Q: Which surface of the target does this minibinder cover?

A: It covers a helical face of a MarR family transcriptional regulator from Leptospira, where a hydrophobic patch lies among polar and charged side chains, many of them lysines and arginines. Every structure and outcome here is predicted, and none comes from measurement.

Q: The target sequence is: MSKGKEKKTSQLIDTAFAYYFHRTDRLLRLHFTKLMADYNEDITVEQWILLNQLSVTESASQTDLVDKTFKDRPNVTRLLDGLEKKDLVQRQDDPEDRRKFQVVITKKGKALLERTVPLMLQERKYVYKGLSNSDLQTLKRISETIENNVLDGRI

The starting binder is: GMTKEEKEKKKKELKKYLPAYEEFIGEAIEELAKLYAELAALAKDGSAEAKEKMPLVIEGIADTEAELAQATRFYKDIAAN

The predicted pose of the binder on its target:
Amino acid sequence: MSKGKEKKTSQLIDTAFAYYFHRTDRLLRLHFTKLMADYNEDITVEQWILLNQLSVTESASQTDLVDKTFKDRPNVTRLLDGLEKKDLVQRQDDPEDRRKFQVVITKKGKALLERTVPLMLQERKYVYKGLSNSDLQTLKRISETIENNVLDGRI
Amino acid sequence: GMTKEEKEKKKKELKKYLPAYEEFIGEAIEELAKLYAELAALAKDGSAEAKEKMPLVIEGIADTEAELAQATRFYKDIAAN
């Protein structure tokens, strides 16, 4: 009884890790949604991630955005559509390839980041309380390893 | 476009975020000091375990420097308006 239950529980630990990632992601999204609503900002966390990535270079190809963020082209395309509808980014045709375009952050998009970055920075103290920089770097490396395993022929 | 009153209101709204940027910038500088001290201690240790940890600390330094650069750029943009 106990040994069989421990074995089943141990095998469920692997499944629990995937569930754990899902649960943590859901709570972080709810947190972001509440924070933005409290400050009357109309942006989702995934849209914010794309916008923030663009603020570093002011423009990027869609392929670069896919590679640097969600690694999911249909999702990034949908998110860019929403950002463009809100006038936070603009697409510009790539003169070398009509199937490619550059995504450019707008002044409205930059102003939104200037208002929301400090909110995120203040909340980071609470969200990551009890975690060291080393913990967070380890989490980053573990997450990237799992992602690479999945991307290596599993999707 | 914008009237003088609208420009002054926008400037005041953005400037209310300057204290949060200042706080983060100061904290990032303190965190960098800690990370550099940790890197020096790991280098002095020289054990296999220390050598395995060093890349995490180096990456933490690089990430913190990038965040500091972004926060500083936004701070200057807001303060200049």
């Amino acid at each position: 009884m106990s040994k069989g239950k421990e074995k089943k529980t141990s095998q469920l630990i692997d499944t629990a890790f995937a569930y754990y990632f899902h649960r943590t992601d859901r709570l972080l999204r709810l947190h972001f949604t509440k924070l933005m609503a409290d400050y009357n900002e109309d942006i989702t966390v995934e849209q914010w991630i794309l916008l923030n990535q663009l603020s570093v270079t002011e423009s990027a190809s869609q392929t670069d955005l896919v590679d640097k963020t969600f690694k999911d082209r249909p999702n990034v395309t949908r998110l860019l559509d929403g950002l463009e509808k809100k006038d936070l980014v603009q697409r510009q045709d790539d003169p070398e390839d009509r199937r490619k375009f550059q995504v450019v952050i707008t002044k409205k998009g930059k102003a939104l980041l200037e208002r929301t970055v400090p909110l995120m920075l203040q909340e980071r103290k609470y969200v990551y309380k009890g975690l060291s920089n080393s913990d967070l770097q380890t989490l980053k490396r573990i997450s990237e390893t799992i992602e690479n395993n999945v991307l290596d022929g599993r999707i | 476009g914008m009237t003088k009153e609208e420009k002054e209101k926008k400037k005041k709204e953005l400037k209310k975020y300057l204290p949060a940027y200042e706080e983060f910038i100061g904290e990032a500088i303190e965190e960098l000091a800690k990370l550099y001290a940790e890197l020096a201690a790991l280098a002095k240790d020289g054990s296999a375990e220390a050598k395995e940890k060093m890349p995490l600390v180096i990456e933490g330094i690089a990430d913190t420097e990038a965040e500091l650069a972004q926060a500083t750029r936004f701070y200057k943009d807001i303060a200049a308006n």

What does Y21A do? In the binder's first helix, Y21 hydrogen-bonds to the backbone of target E114 and rests against V117 and P118.

A: Computed binding goes down sharply from the starting design, and the candidate has no reliable placement on the target. Alanine lacks both ring and hydroxyl, so either loss could be responsible.

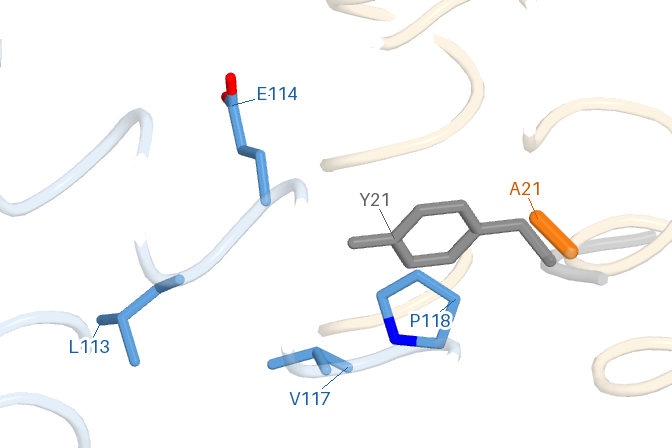
Y21A is overlaid on the incumbent's pose, with the old side chain gray, the new one orange and target L113, E114, V117 and P118 blue. In every panel, a dashed line is a polar contact in that particular model; only those that persist from model to model count as bonds in the text.

Q: In the second helix, binder R73 hydrogen-bonds to the backbone of target S55. How does R73L fare?

A: It takes computed binding down and leaves the pose uncertain. A leucine side chain cannot donate that hydrogen bond, which probably accounts for the drop.

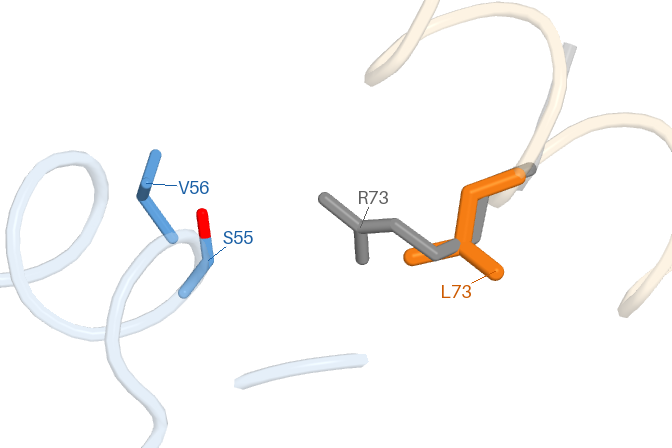
R73L is shown beside target S55 and V56.

Q: What about Y21F, which keeps the ring that meets target V117 and P118 but removes the hydroxyl bonded to E114?

A: Computed binding goes far down, with no dependable pose. Since phenylalanine and alanine both fall so short, the hydroxyl's bond to the target backbone looks like a key anchor.

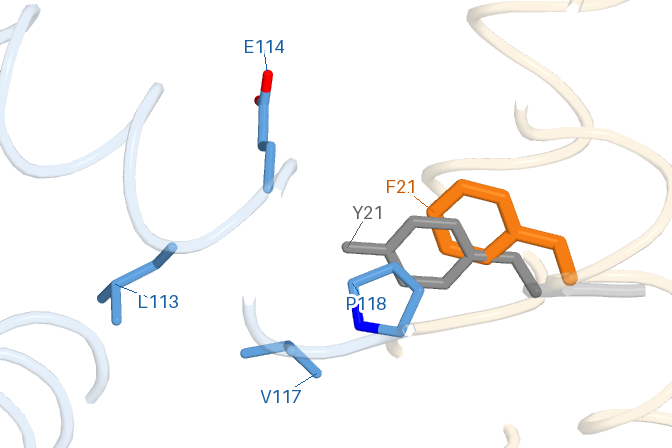
Y21F appears with target L113, E114, V117 and P118.

Q: E23K reverses a first-helix charge that forms a salt bridge with target K125. What follows?

A: Computed binding holds about level, so the starting design remains the incumbent. The new lysine sits near the positive K125, and binder E59 loses its bridge to target K140. Perhaps these pairs are exposed enough for water to screen them.

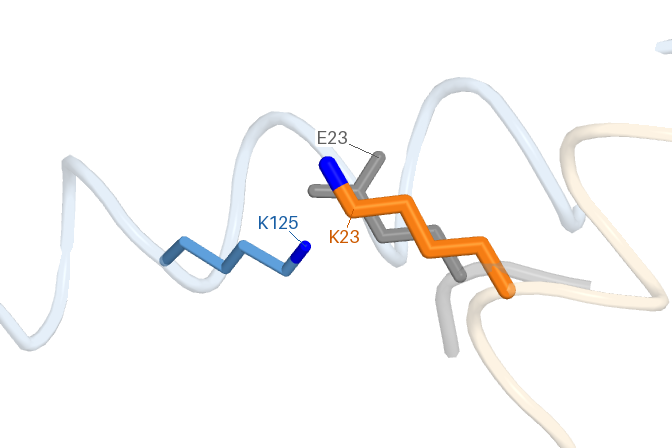
E23K is drawn with target K125.

Q: Binder Q70, in the second helix, hydrogen-bonds to target N52 and S55. What happens with Q70T?

A: Computed binding goes down, and the candidate's position is unresolved. Threonine is polar too, but probably too short to reach the same partners.

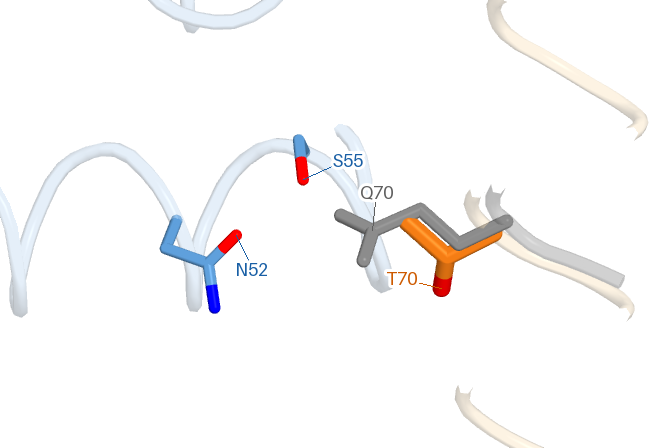
Q70T is shown near target N52 and S55.

Q: And I78V, further along that helix, where the isoleucine leans on target E114?

A: This edit sends computed binding down. There is no trustworthy pose to inspect, but losing even one carbon may loosen the fit against the glutamate's side chain.

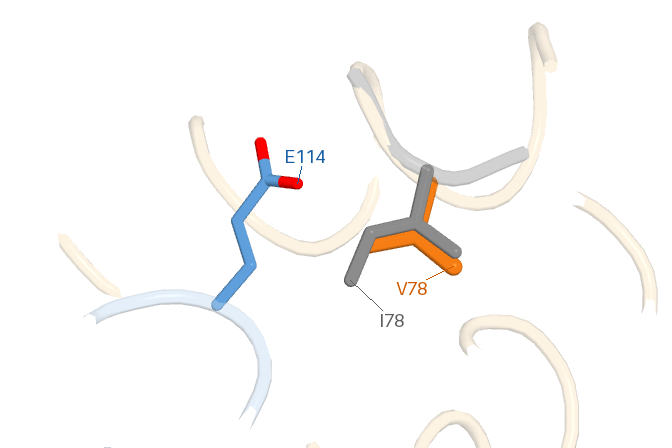
I78V appears beside target E114.

Q: E23D shortens the binder's acid that pairs with target K125. Does that matter?

A: Computed binding is essentially unchanged, and the edit is not kept. Aspartate still bridges to K125, so either length seems acceptable.

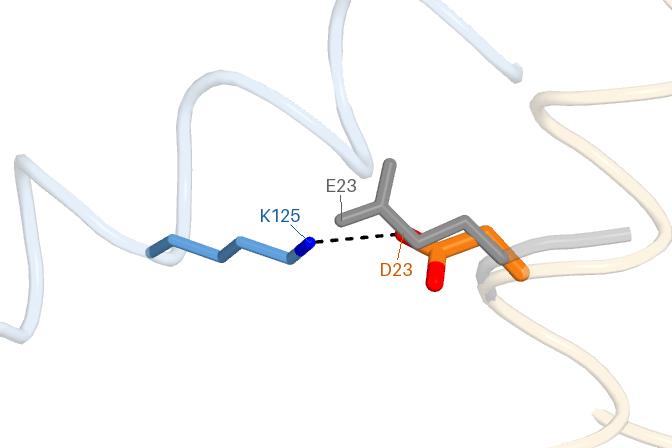
E23D is shown with target K125.

Q: In the second helix, binder L56 lies against target Q137 and R141. What does L56Y give?

A: With tyrosine, computed binding goes down and no clear pose emerges. The large, rigid ring may not fit the space that leucine occupies.

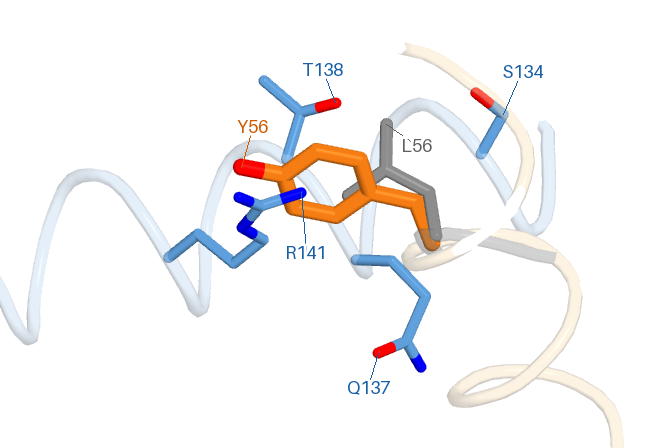
L56Y is overlaid on the incumbent's pose among target S134, Q137, T138 and R141.

Q: Binder F24, in the first helix, contacts target L121. How does F24M compare?

A: Computed binding stays about the same, and the incumbent stands. Methionine still touches L121, while binder E59 trades its salt bridge from target K140 to R141. A flexible hydrophobic chain can apparently do the ring's job.

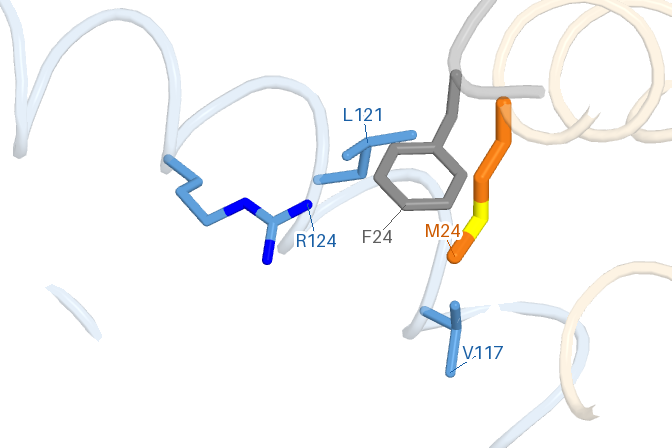
F24M is drawn with target V117, L121 and R124.

Q: What if that same contact with target L121 gets a larger ring, through F24W?

A: Again there is little change in computed binding, so F24 stays. Tryptophan reaches target V117 as well as L121, and binder F74 gains contact with target S55. The position seems to accept several large hydrophobic side chains, and extra contacts need not bring a gain.

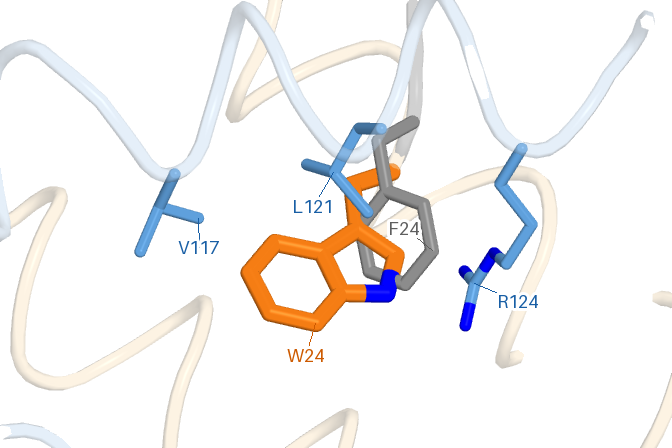
F24W appears with target V117, L121 and R124.

Q: Binder K10, early in the first helix, has no consistent contact with the target. What comes of K10I?

A: Computed binding goes up, and this candidate becomes the incumbent. The isoleucine only grazes target A111, and binder K7 now lies near the like-charged target K107. These contacts hardly explain the gain, though shedding a positive charge near a basic surface may help.

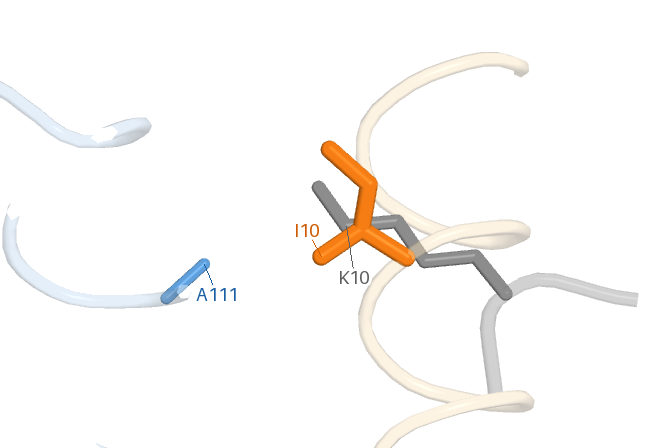
K10I is shown beside target A111.

Q: With K10I in place, what about E27V? This first-helix glutamate forms a salt bridge with target K125.

A: Against the new incumbent, computed binding goes down. Valine finds no lasting target contact, which suggests that the pairing of K125 with binder E27 matters more than its pairing with E23.

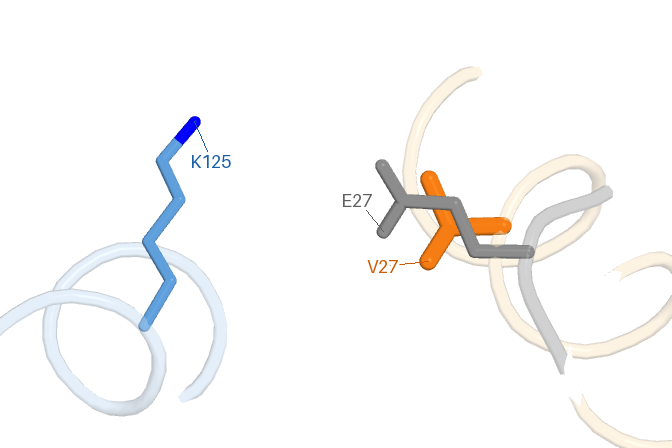
E27V is drawn with target K125.

Q: Binder K7, in the first helix, rests against target K107, their positive charges close together. What does K7W do?

A: It moves computed binding up, making K7W+K10I the incumbent. Tryptophan keeps the contact with K107. It probably relieves the repulsion while offering a broad face to the lysine's hydrocarbon chain.

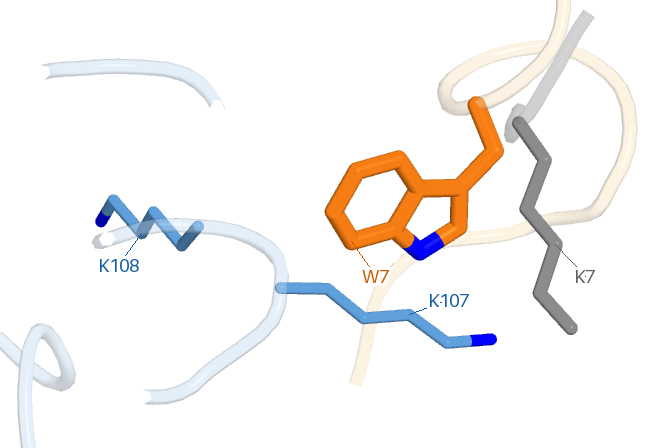
K7W appears near target K107 and K108.

Q: In the second helix, binder D63 hydrogen-bonds to target Q137 and forms a salt bridge with K140. How does D63L do?

A: Computed binding goes down. Leucine makes neither interaction and merely brushes Q137, so this polar spot appears to prefer a carboxylate to a hydrophobic group of similar shape.

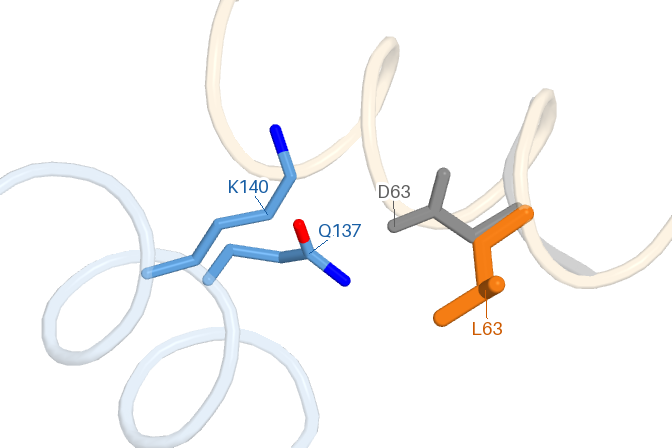
D63L is shown with target Q137 and K140.

Q: Binder Y21 still bonds to the backbone of target E114 and touches V117 and P118. What does Y21F do on this incumbent?

A: Once more computed binding goes down steeply, and the binder cannot be placed with confidence. The edits at binder positions 7 and 10 evidently do not make up for the missing hydroxyl.

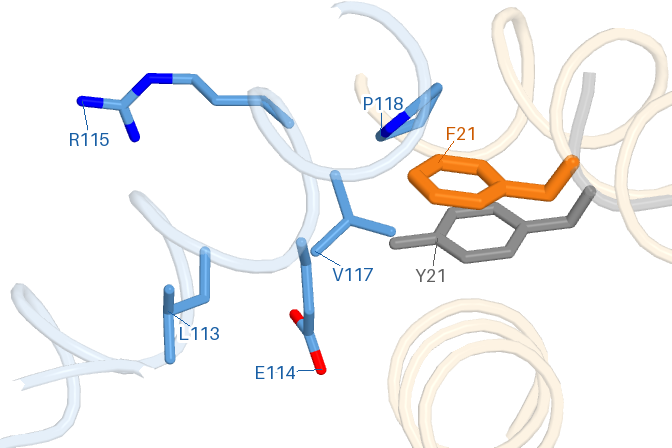
Y21F is overlaid on the incumbent's pose beside target L113, E114, R115, V117 and P118.

Q: Binder A71, in the second helix, makes no regular contact with the target. What is the result of A71L?

A: Computed binding goes up, and the incumbent is now K7W+K10I+A71L. Leucine reaches target L121. Binder F24 also gains contacts with target P118 and Q122, and binder M2 with target K108. The longer side chain likely fills a gap at the hydrophobic patch.

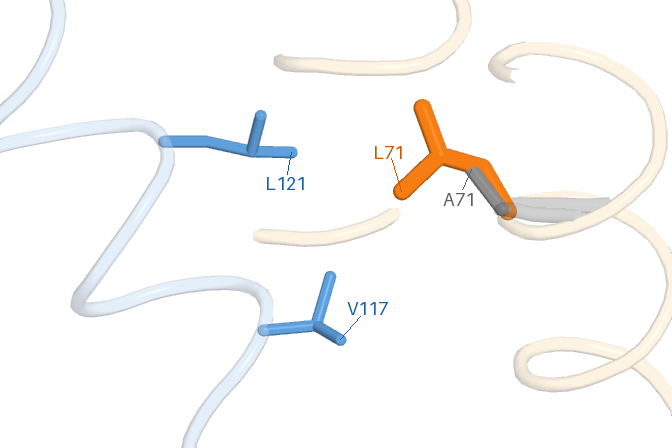
A71L is drawn with target V117 and L121.

Q: How does E23D behave in this setting, where the binder's glutamate still bridges to target K125?

A: It leaves computed binding roughly where it is, and E23 stays. This time the aspartate has no persistent target contact, a further sign that this bridge contributes little.

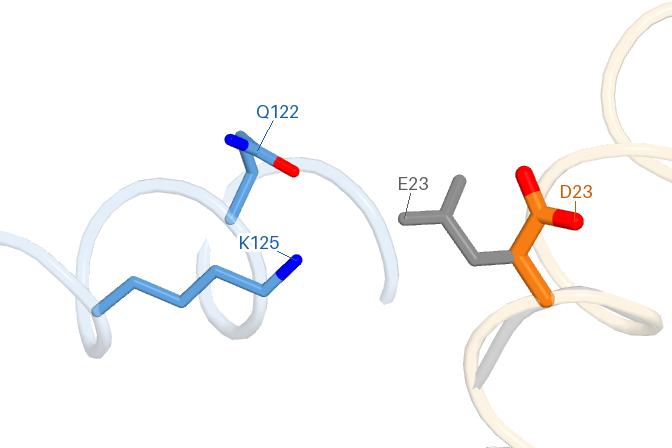
E23D appears with target Q122 and K125.

Q: Binder L56 now lies against target Q137 alone. What about L56D?

A: Computed binding is about even with the incumbent, which keeps its leucine. The aspartate touches Q137 and makes a backbone hydrogen bond with target N133, a hydrogen bond to S134 and a salt bridge with R141. Binder E59 also gains a bridge to target K140. The cost of stripping water from the acid may cancel these gains, and tyrosine's trouble here is plausibly its size.

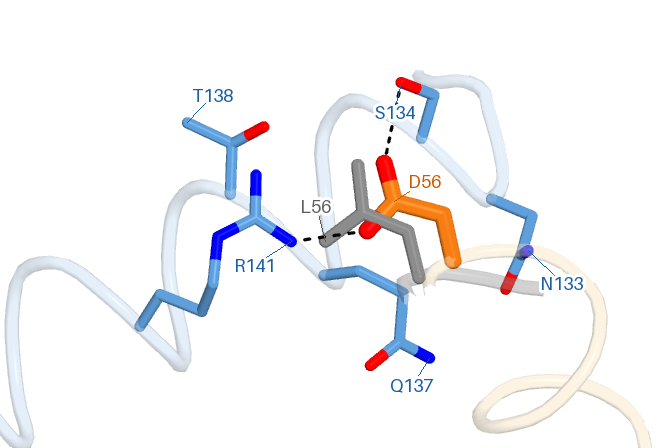
L56D is shown among target N133, S134, Q137, T138 and R141.

Q: Binder E67, in the second helix, forms a salt bridge with target R124. What happens with E67F?

A: That edit brings computed binding down. The ring meets target L121, but the bridge is gone. Binder W7 trades contact with target A111 for K108, binder M2 leaves K108, and binder Y21 loses its packing against target E114. The new hydrophobic contact probably cannot repay the lost charge pair and these shifts.

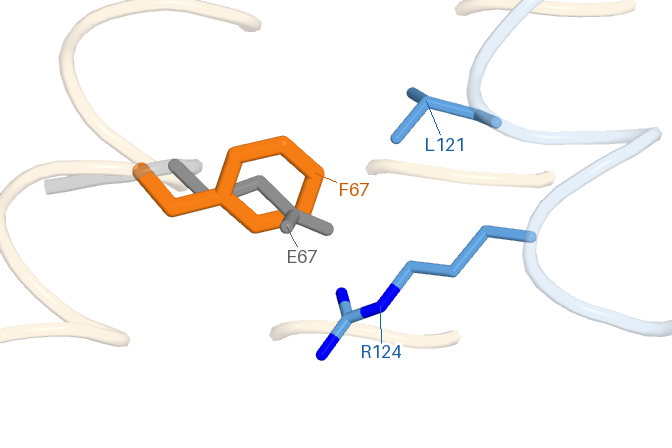
E67F is drawn with target L121 and R124.

Q: Which candidate ranks highest overall?

A: It is K7W+K10I+A71L, with computed binding far above that of the start. Its sequence is: GMTKEEWEKIKKELKKYLPAYEEFIGEAIEELAKLYAELAALAKDGSAEAKEKMPLVIEGIADTEAELAQLTRFYKDIAAN

Its interface is predicted with confidence. The binder's first helix runs along the target from K107 to K125, while the second spans the polar region around target Q137, the hydrophobic patch, and N52 and S55.

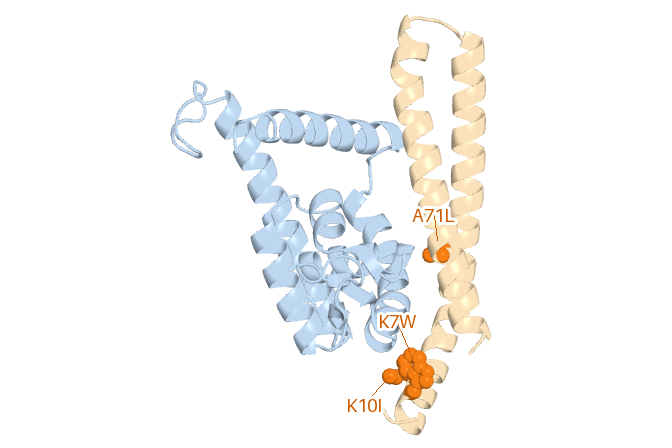
The whole complex shows the target in pale blue and the binder in pale orange, with the side chains of K7W+K10I+A71L as orange spheres.

Q: What does this target want from a binder?

A: The predictions favor, above all, tyrosine at binder position 21, bonded to the backbone of target E114. Around it they favor hydrophobic side chains: leucine at 71 and a large one at 24 against target L121, and isoleucine at 78 against target E114. Near target K107 and A111, tryptophan at binder position 7 and isoleucine at 10 are preferred to lysines.

They also favor keeping the binder's acids E27, D63 and E67 opposite target K125, K140 and R124, respectively, and its long hydrogen-bonding Q70 and R73 near target N52 and S55. Binder position 23 tolerates either charge, and 56 takes leucine or aspartate. The things to avoid are removing the Y21 hydroxyl, making those three acids or R73 hydrophobic, shortening Q70 or I78, and placing a bulky tyrosine at 56.